# Side-chain changes in a minibinder against a Stenotrophomonas DUF2267 protein

The target was a DUF2267 domain-containing protein from Stenotrophomonas.

Target sequence: MTNDLESQADLQAVLGQVLEAACLENDVCERAMLALAFCDLLSPRLDHDQRSAVKAAREFWTFQRSEARDSWLKAYSSKLDSQGRLDTVDRIVWSALTAPDGLSSYMGEFLVGLAFEAGLSRSAVLQALSSSVPGFGDAWKHRTHGTF

Starting binder: MSEEEKELDKEISPYAQEVIRKLIELLQKEFDESGSKNPSKEDKELFLRIVRRHMERLAAKGELDGKSDEEIEEILYEEFEKGLKTWREWFFV

Co-folded model of the target and the binder:
Amino acid sequence: MTNDLESQADLQAVLGQVLEAACLENDVCERAMLALAFCDLLSPRLDHDQRSAVKAAREFWTFQRSEARDSWLKAYSSKLDSQGRLDTVDRIVWSALTAPDGLSSYMGEFLVGLAFEAGLSRSAVLQALSSSVPGFGDAWKHRTHGTF
Amino acid sequence: MSEEEKELDKEISPYAQEVIRKLIELLQKEFDESGSKNPSKEDKELFLRIVRRHMERLAAKGELDGKSDEEIEEILYEEFEKGLKTWREWFFV
């Protein structure tokens, strides 16, 4: 059916509301967990460097081991300088490596856009959001109370 | 009546609409003047829609009732600055 176009915007709207409420609590870990979930869904398409960077990101967020994560941030910065840009999958991996200051709602909504650009299905994105973003499942369930 | 029509009921004041328009134009100008080809045109358009949606949500029905023009400008300008900071951080690394 035609749910992918409709679902992208509504997923982003609900995610934005959830993250904006949580952003006042400054929990950046949720953005890293979402980015890691998208990386897991992209796993068959990741090259060796990308897989190593994702592992480093997960070790950082799980065990606070920063050496490999910091090294991969430098590697991605060098790649950006030499190539002038990062492609969509690299942008998602880079997001898992970093916890940038600023507005978690913007980052989360943009990540959803990148996930669809990378070719992830609506059901895969919805599952990742429900499992990785506290409060998303409840907000999604109640988003259109009485609609349908 | 669909939920999309209810959600998109735009009782945003003419003043707030004008402020949003001007701020989105400034953000678009920032993209154009940077000269950067990274991110892609599609990424820029996606990001602009996200920022506009946030400002429209703040300005939507009742959220700005009773506020002075100066307060409206401050609220929307703060959202614009959040968007601009995020853009600079994500697209220059």

All structures and binding outcomes described here were computed, and none was measured in an experiment.

## Helix 3, its preceding loop and helix 4

Round 1 tried V51I, and predicted affinity stayed about level. Binder Val51, on helix 3, lay against target Tyr106, as did the larger isoleucine. Binder Thr86 gained contact with target Met107 while binder Phe47 lost Tyr106, perhaps an even trade. The starting design remained the parent.

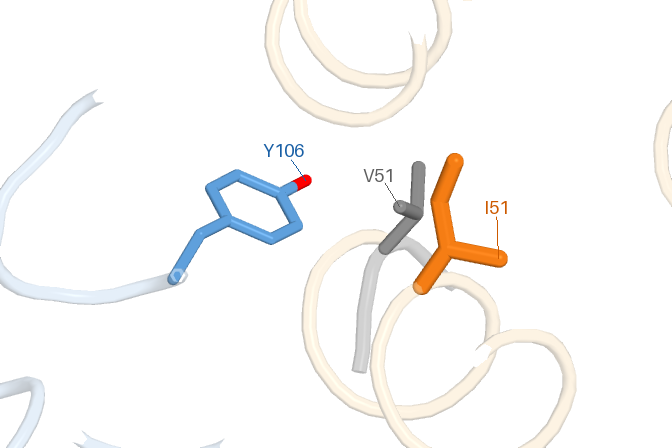
V51I beside target Tyr106, with the old side chain gray, the new one orange and the target blue. The close-ups each come from a single predicted structure, whose polar contacts are dashed; the text follows the consensus of the predictions, so the two can differ.

Round 2 combined N38R and G83A, giving a better predicted binder that became the parent. In the binder's loop, Asn38 had made no lasting contact, whereas Arg38 reached target Leu80 and formed a salt bridge with Asp81. On helix 4, Ala83 rested against target Tyr106, which glycine had only grazed. Binder Arg53 also gained target Ala9 and Gln12, and binder Lys82 exchanged target Leu103 for a salt bridge with Glu20. Either the new charge or the helix-favoring alanine could have been responsible.

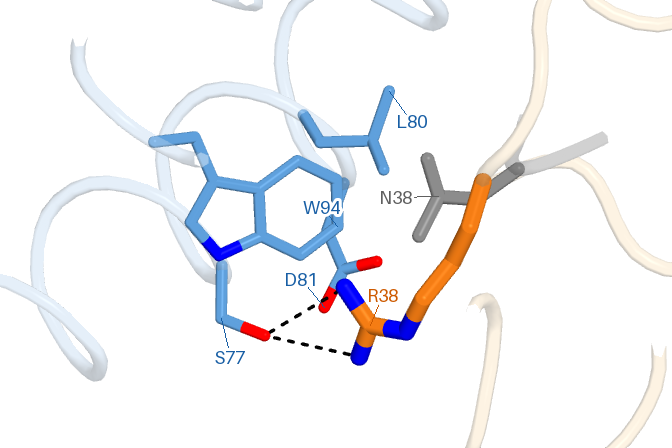
N38R with target Ser77, Leu80, Asp81 and Trp94, the old binder superposed on the new pose.

With L46Y in round 3, predicted affinity fell. Binder Leu46, on helix 3, had touched target Phe110 and Gly113. Tyrosine kept Phe110 and hydrogen-bonded to target Gln8 and Gln12, but binder Asp43 lost Phe110, and the recently gained contacts with target Ala9 and Glu20 disappeared. Accommodating the ring probably cost more than its hydrogen bonds returned.

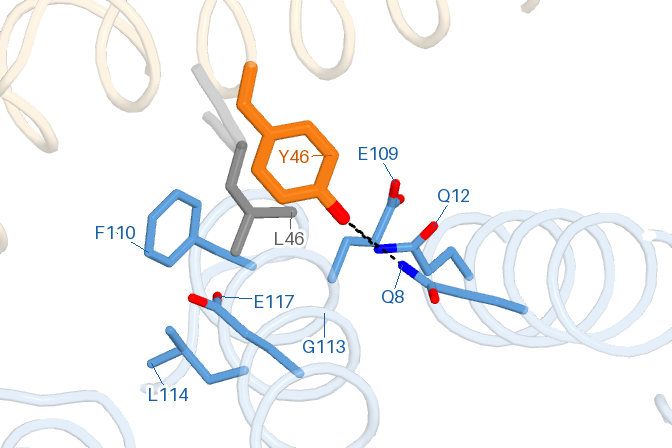
L46Y among target Gln8, Gln12, Phe110 and Gly113.

Round 4 paired K37R with L46F and underperformed the parent in silico. The binder's loop residue 37 only skimmed the target with either side chain. Phe46 kept leucine's partners, target Phe110 and Gly113, but the binder shifted, separating its Asp43 from target Phe110 and its His54 from target Glu109. Bulk at 46 was again a plausible cause, though the two changes were not tested apart.

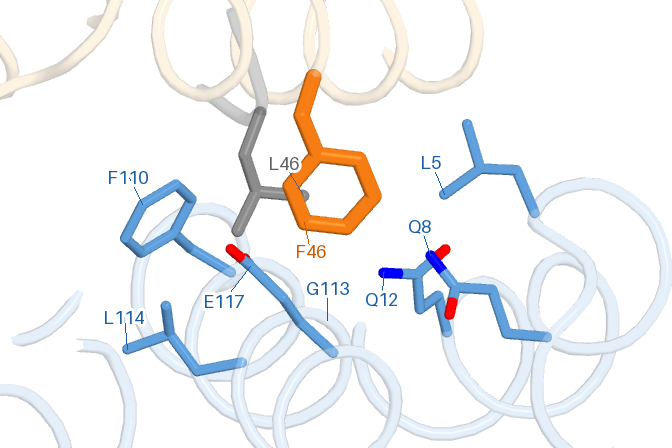
L46F near target Phe110, Gly113, Leu114 and Glu117.

V51L and K82V, in round 5, were together predicted to be damaging. Binder Leu51 still met target Tyr106, but Val82 on helix 4 lost both lysine's salt bridge to target Glu20 and its contact with Tyr106. The binder moved, and its Thr86 lost a hydrogen bond to target Ser104. Valine lacks lysine's reach and charge, which may have mattered, although Leu51 could have contributed.

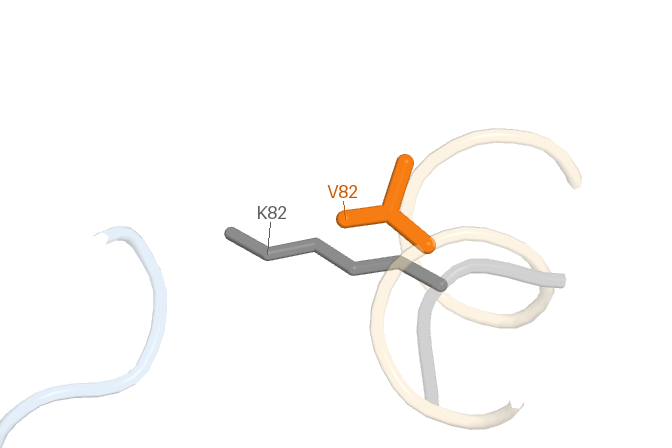
K82V, with the old binder superposed on the new pose and no target residue near enough to draw.

Round 6 introduced H54K, a poorer predicted binder. On helix 3, His54 had lain against target Tyr106 and hydrogen-bonded to Glu109. Lysine kept Tyr106, formed salt bridges with target Glu20 and Glu109, and hydrogen-bonded to Ser105, while binder Lys82 lost its bridge to Glu20. The lysines may have competed for that carboxylate, or the compact histidine ring may have fitted better than a flexible chain.

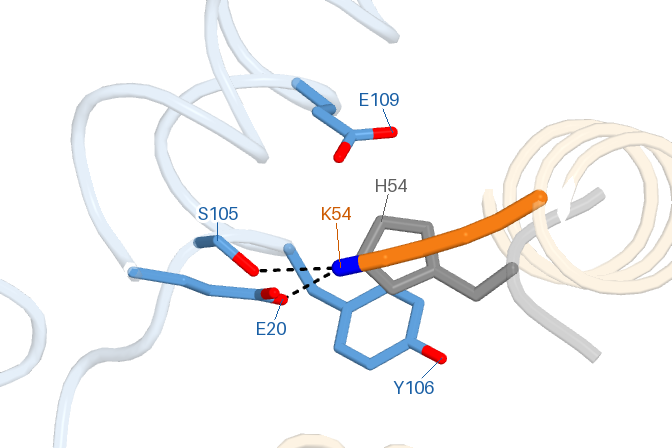
H54K with target Glu20, Ser105, Tyr106 and Glu109.

With L46N in round 7, predicted affinity rose, and the variant became the parent. Where binder Leu46 had contacted target Phe110 and Gly113, asparagine merely brushed Phe110, so the contacts did not explain the gain. Taken with the aromatic variants, the result suggested that this position suited a compact, polar side chain.

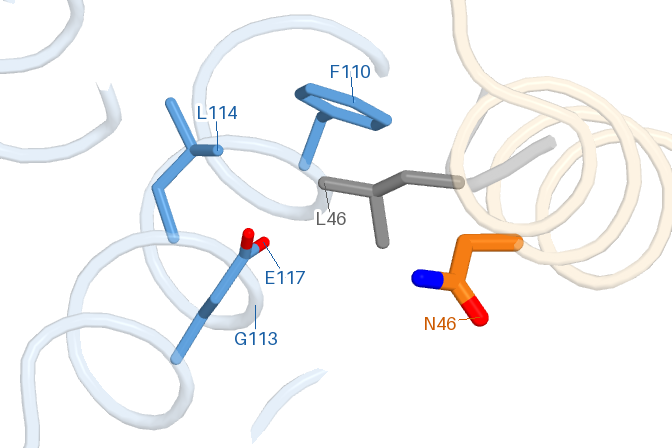
L46N near target Phe110, Gly113, Leu114 and Glu117.

## The periphery and the surface around target Tyr106

Round 8 brought E56G and V93N, and predicted affinity fell sharply. Binder position 56 had no stable target contact before or after, and the binder's terminal Val93 gave up only a glancing touch on target Leu80. So small a difference hardly accounted for the drop. Glycine may have destabilized helix 3, but its effect was not isolated.

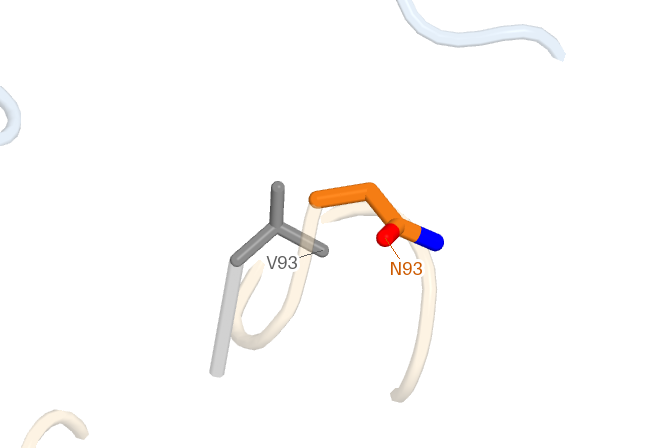
V93N, with no target residue within drawing distance.

In round 9, I50N with H54Y gave a far poorer predicted binder. In the parent's helix 3, Ile50 had nestled among target Tyr106, Glu109 and Phe110, and His54 had hydrogen-bonded to target Glu20 and Glu109. The variant could not be placed reliably, leaving its contacts unknown. A polar amide between aromatic rings, an oversized ring at 54, or both could have spoiled the fit.

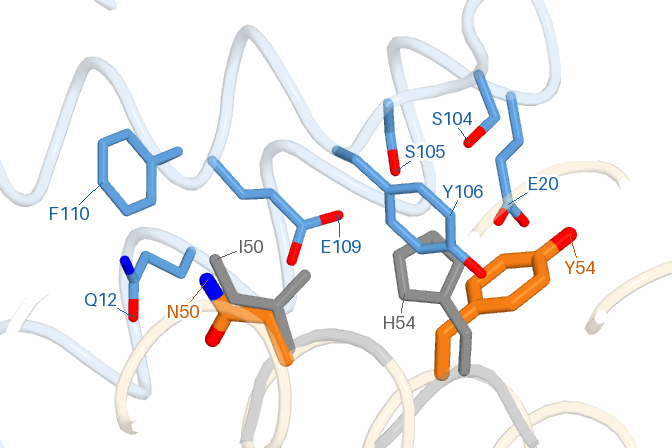
H54Y and I50N overlaid on the parent's pose, near target Glu20, Tyr106, Glu109 and Phe110.

A16I, in round 10, was predicted to be severely damaging. Neither residue at this helix 2 position engaged the target. Binder Arg57 even gained a salt bridge to target Glu109, so the interface offered no clear explanation. The larger, branched side chain may have disturbed the binder's own fold.

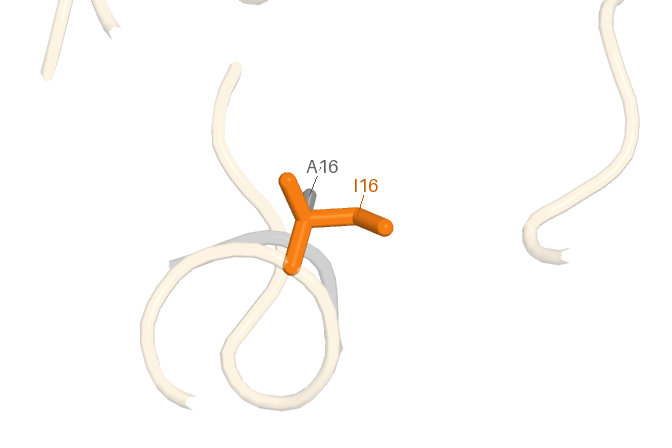
A16I, with no target residue close enough to show.

Round 11 joined E3G to A83R and underperformed by a wide margin in silico. Binder Glu3, on helix 1, had touched target Thr147, and binder Ala83 had sat against target Tyr106. No dependable arrangement of the new complex emerged. Arginine plausibly could not fit where a methyl group had, although glycine in helix 1 may also have hurt.

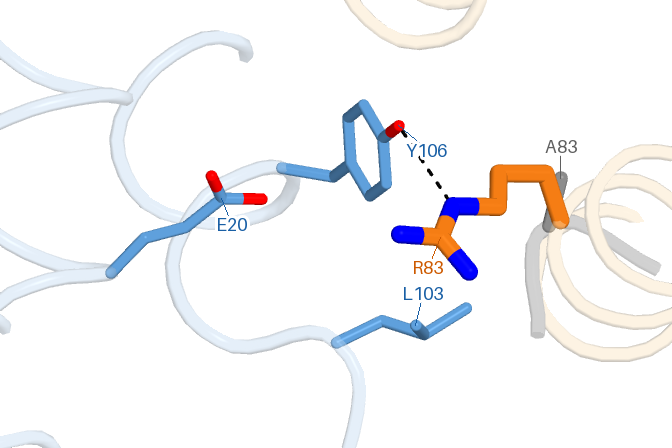
A83R with target Glu20, Leu103 and Tyr106.

## The patch around target Phe110

Round 12 made F47L and W90N, which lowered predicted affinity. Binder Phe47 had spanned target Tyr106 and Phe110, while binder Trp90 covered target Met107 and Phe110. Leu47 made no persistent contact. Asn90 kept Met107 and hydrogen-bonded to target Arg31, Asp101 and Trp94, but left Phe110, and the binder shifted. The new polar contacts apparently did not replace the two aromatic rings, whose separate contributions remained unknown.

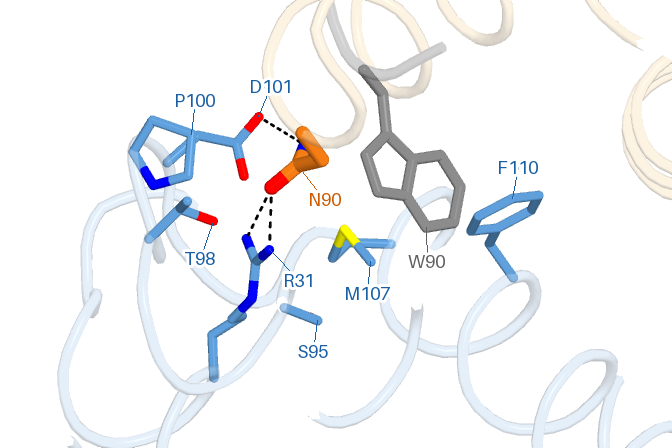
W90N among target Arg31, Pro100, Asp101, Met107 and Phe110.

D43S followed in round 13 and was a poorer predicted binder. On helix 3, Asp43 had touched target Phe110 and formed a salt bridge with Arg91. Serine retained only Phe110. Losing the charge pair was the likely cost, despite new contacts elsewhere, such as binder Phe91 against target Arg91.

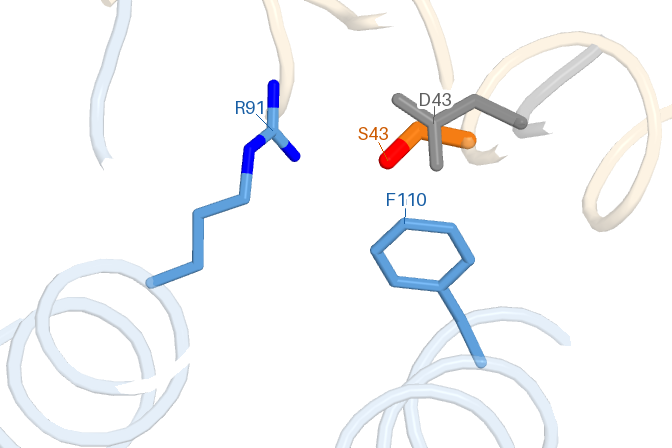
D43S beside target Arg91 and Phe110.

## Along helix 4

In round 14, E79S sent predicted affinity steeply down. Binder Glu79 had hydrogen-bonded to target Tyr106 while sitting near the like charge of target Glu20. Serine kept a hydrogen bond and removed that apparent repulsion, so the local contacts did not explain the result. Farther away, binder Arg38 lost its salt bridge to target Asp81.

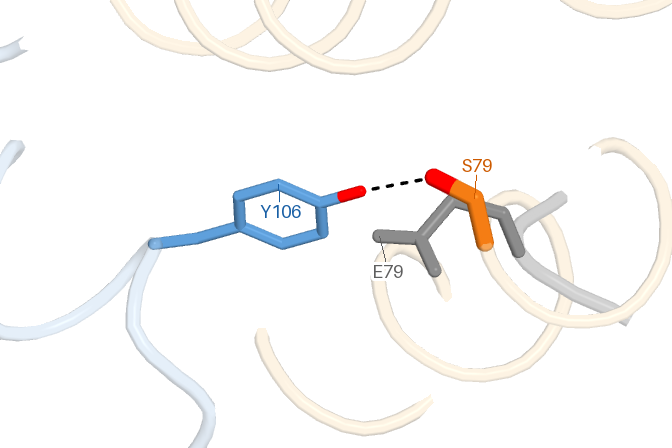
E79S next to target Tyr106.

Round 15 tried E79G, which was predicted to be highly damaging. Binder Gly79 held target Tyr106 only through a backbone hydrogen bond, binder Thr86 lost that ring, and the bridge to target Asp81 again broke. Serine and glycine both favor helices less than glutamate does, so Glu79 may have been supporting helix 4.

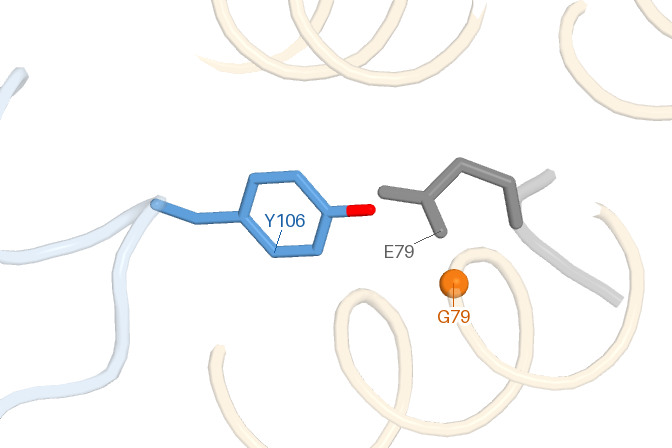
E79G next to target Tyr106.

T86A, in round 16, underperformed in silico. Alanine still touched target Tyr106, as binder Thr86 had, and binder Trp90 gained target Ser95. No lost contact explained the decline, though threonine's extra methyl and hydroxyl groups may have fitted the neighboring target loop better.

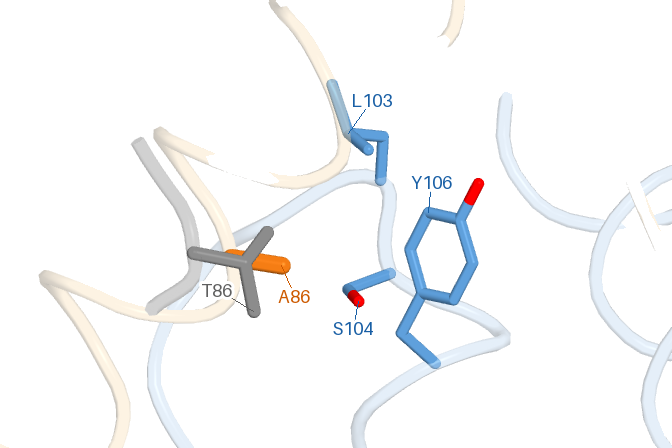
T86A with target Leu103, Ser104 and Tyr106.

K85T, in round 17, was predicted to be advantageous and was kept. Binder Lys85 had only grazed target Asp101, and threonine made no lasting contact. Binder Arg38 meanwhile let go of target Leu80 and Asp81. The contacts did not account for the gain, but they suggested that the Asp81 salt bridge was dispensable, and so a weak explanation for the results at position 79.

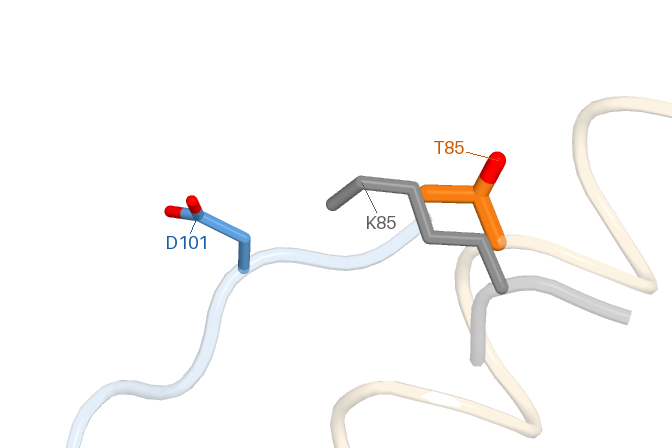
K85T near target Asp101.

## The whole interface

The best design carried N38R, L46N, G83A and K85T. It was a far better predicted binder than the start, with a confidently modelled interface.

Final binder: MSEEEKELDKEISPYAQEVIRKLIELLQKEFDESGSKRPSKEDKENFLRIVRRHMERLAAKGELDGKSDEEIEEILYEEFEKALTTWREWFFV

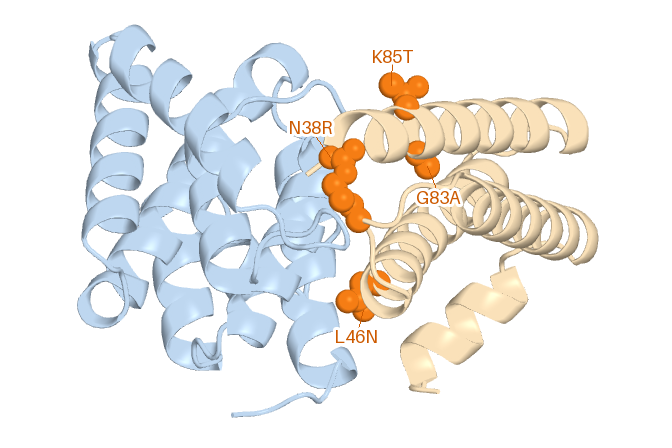
The final complex, with the target pale blue, the binder pale orange and side chains that differ from the start as orange spheres.

The predictions favored a binder that enclosed target Tyr106 and Phe110 in largely nonpolar side chains. On the binder, that meant aromatic Phe47, Trp90 and Phe91, aliphatic Ile50 and Val51, a small alanine at 83, and Thr86, which in the final model also hydrogen-bonded to the backbone of target Leu103.

Around that center, they favored complementary polar groups: binder Asp43 against target Arg91, binder Arg53 and Arg57 against target Glu109 and Glu20 respectively, and binder His54 hydrogen-bonding to both glutamates. At the binder's edges they preferred a compact polar residue at 46, glutamate at 79 despite the nearby like charge, and threonine over lysine at 85.

The predictions argued against aromatic bulk at binder position 46, lysine at 54, and trimming the side chains at 43, 79 or 86. More tentatively, since these came in paired changes, they disfavored polar replacements at 50 or 90, valine at 82 and arginine at 83. Extra hydrogen bonds and salt bridges did not reliably raise predicted affinity, and changes that might strain the binder's fold, such as isoleucine at 16 or glycine within a helix, accompanied large predicted losses even away from the target.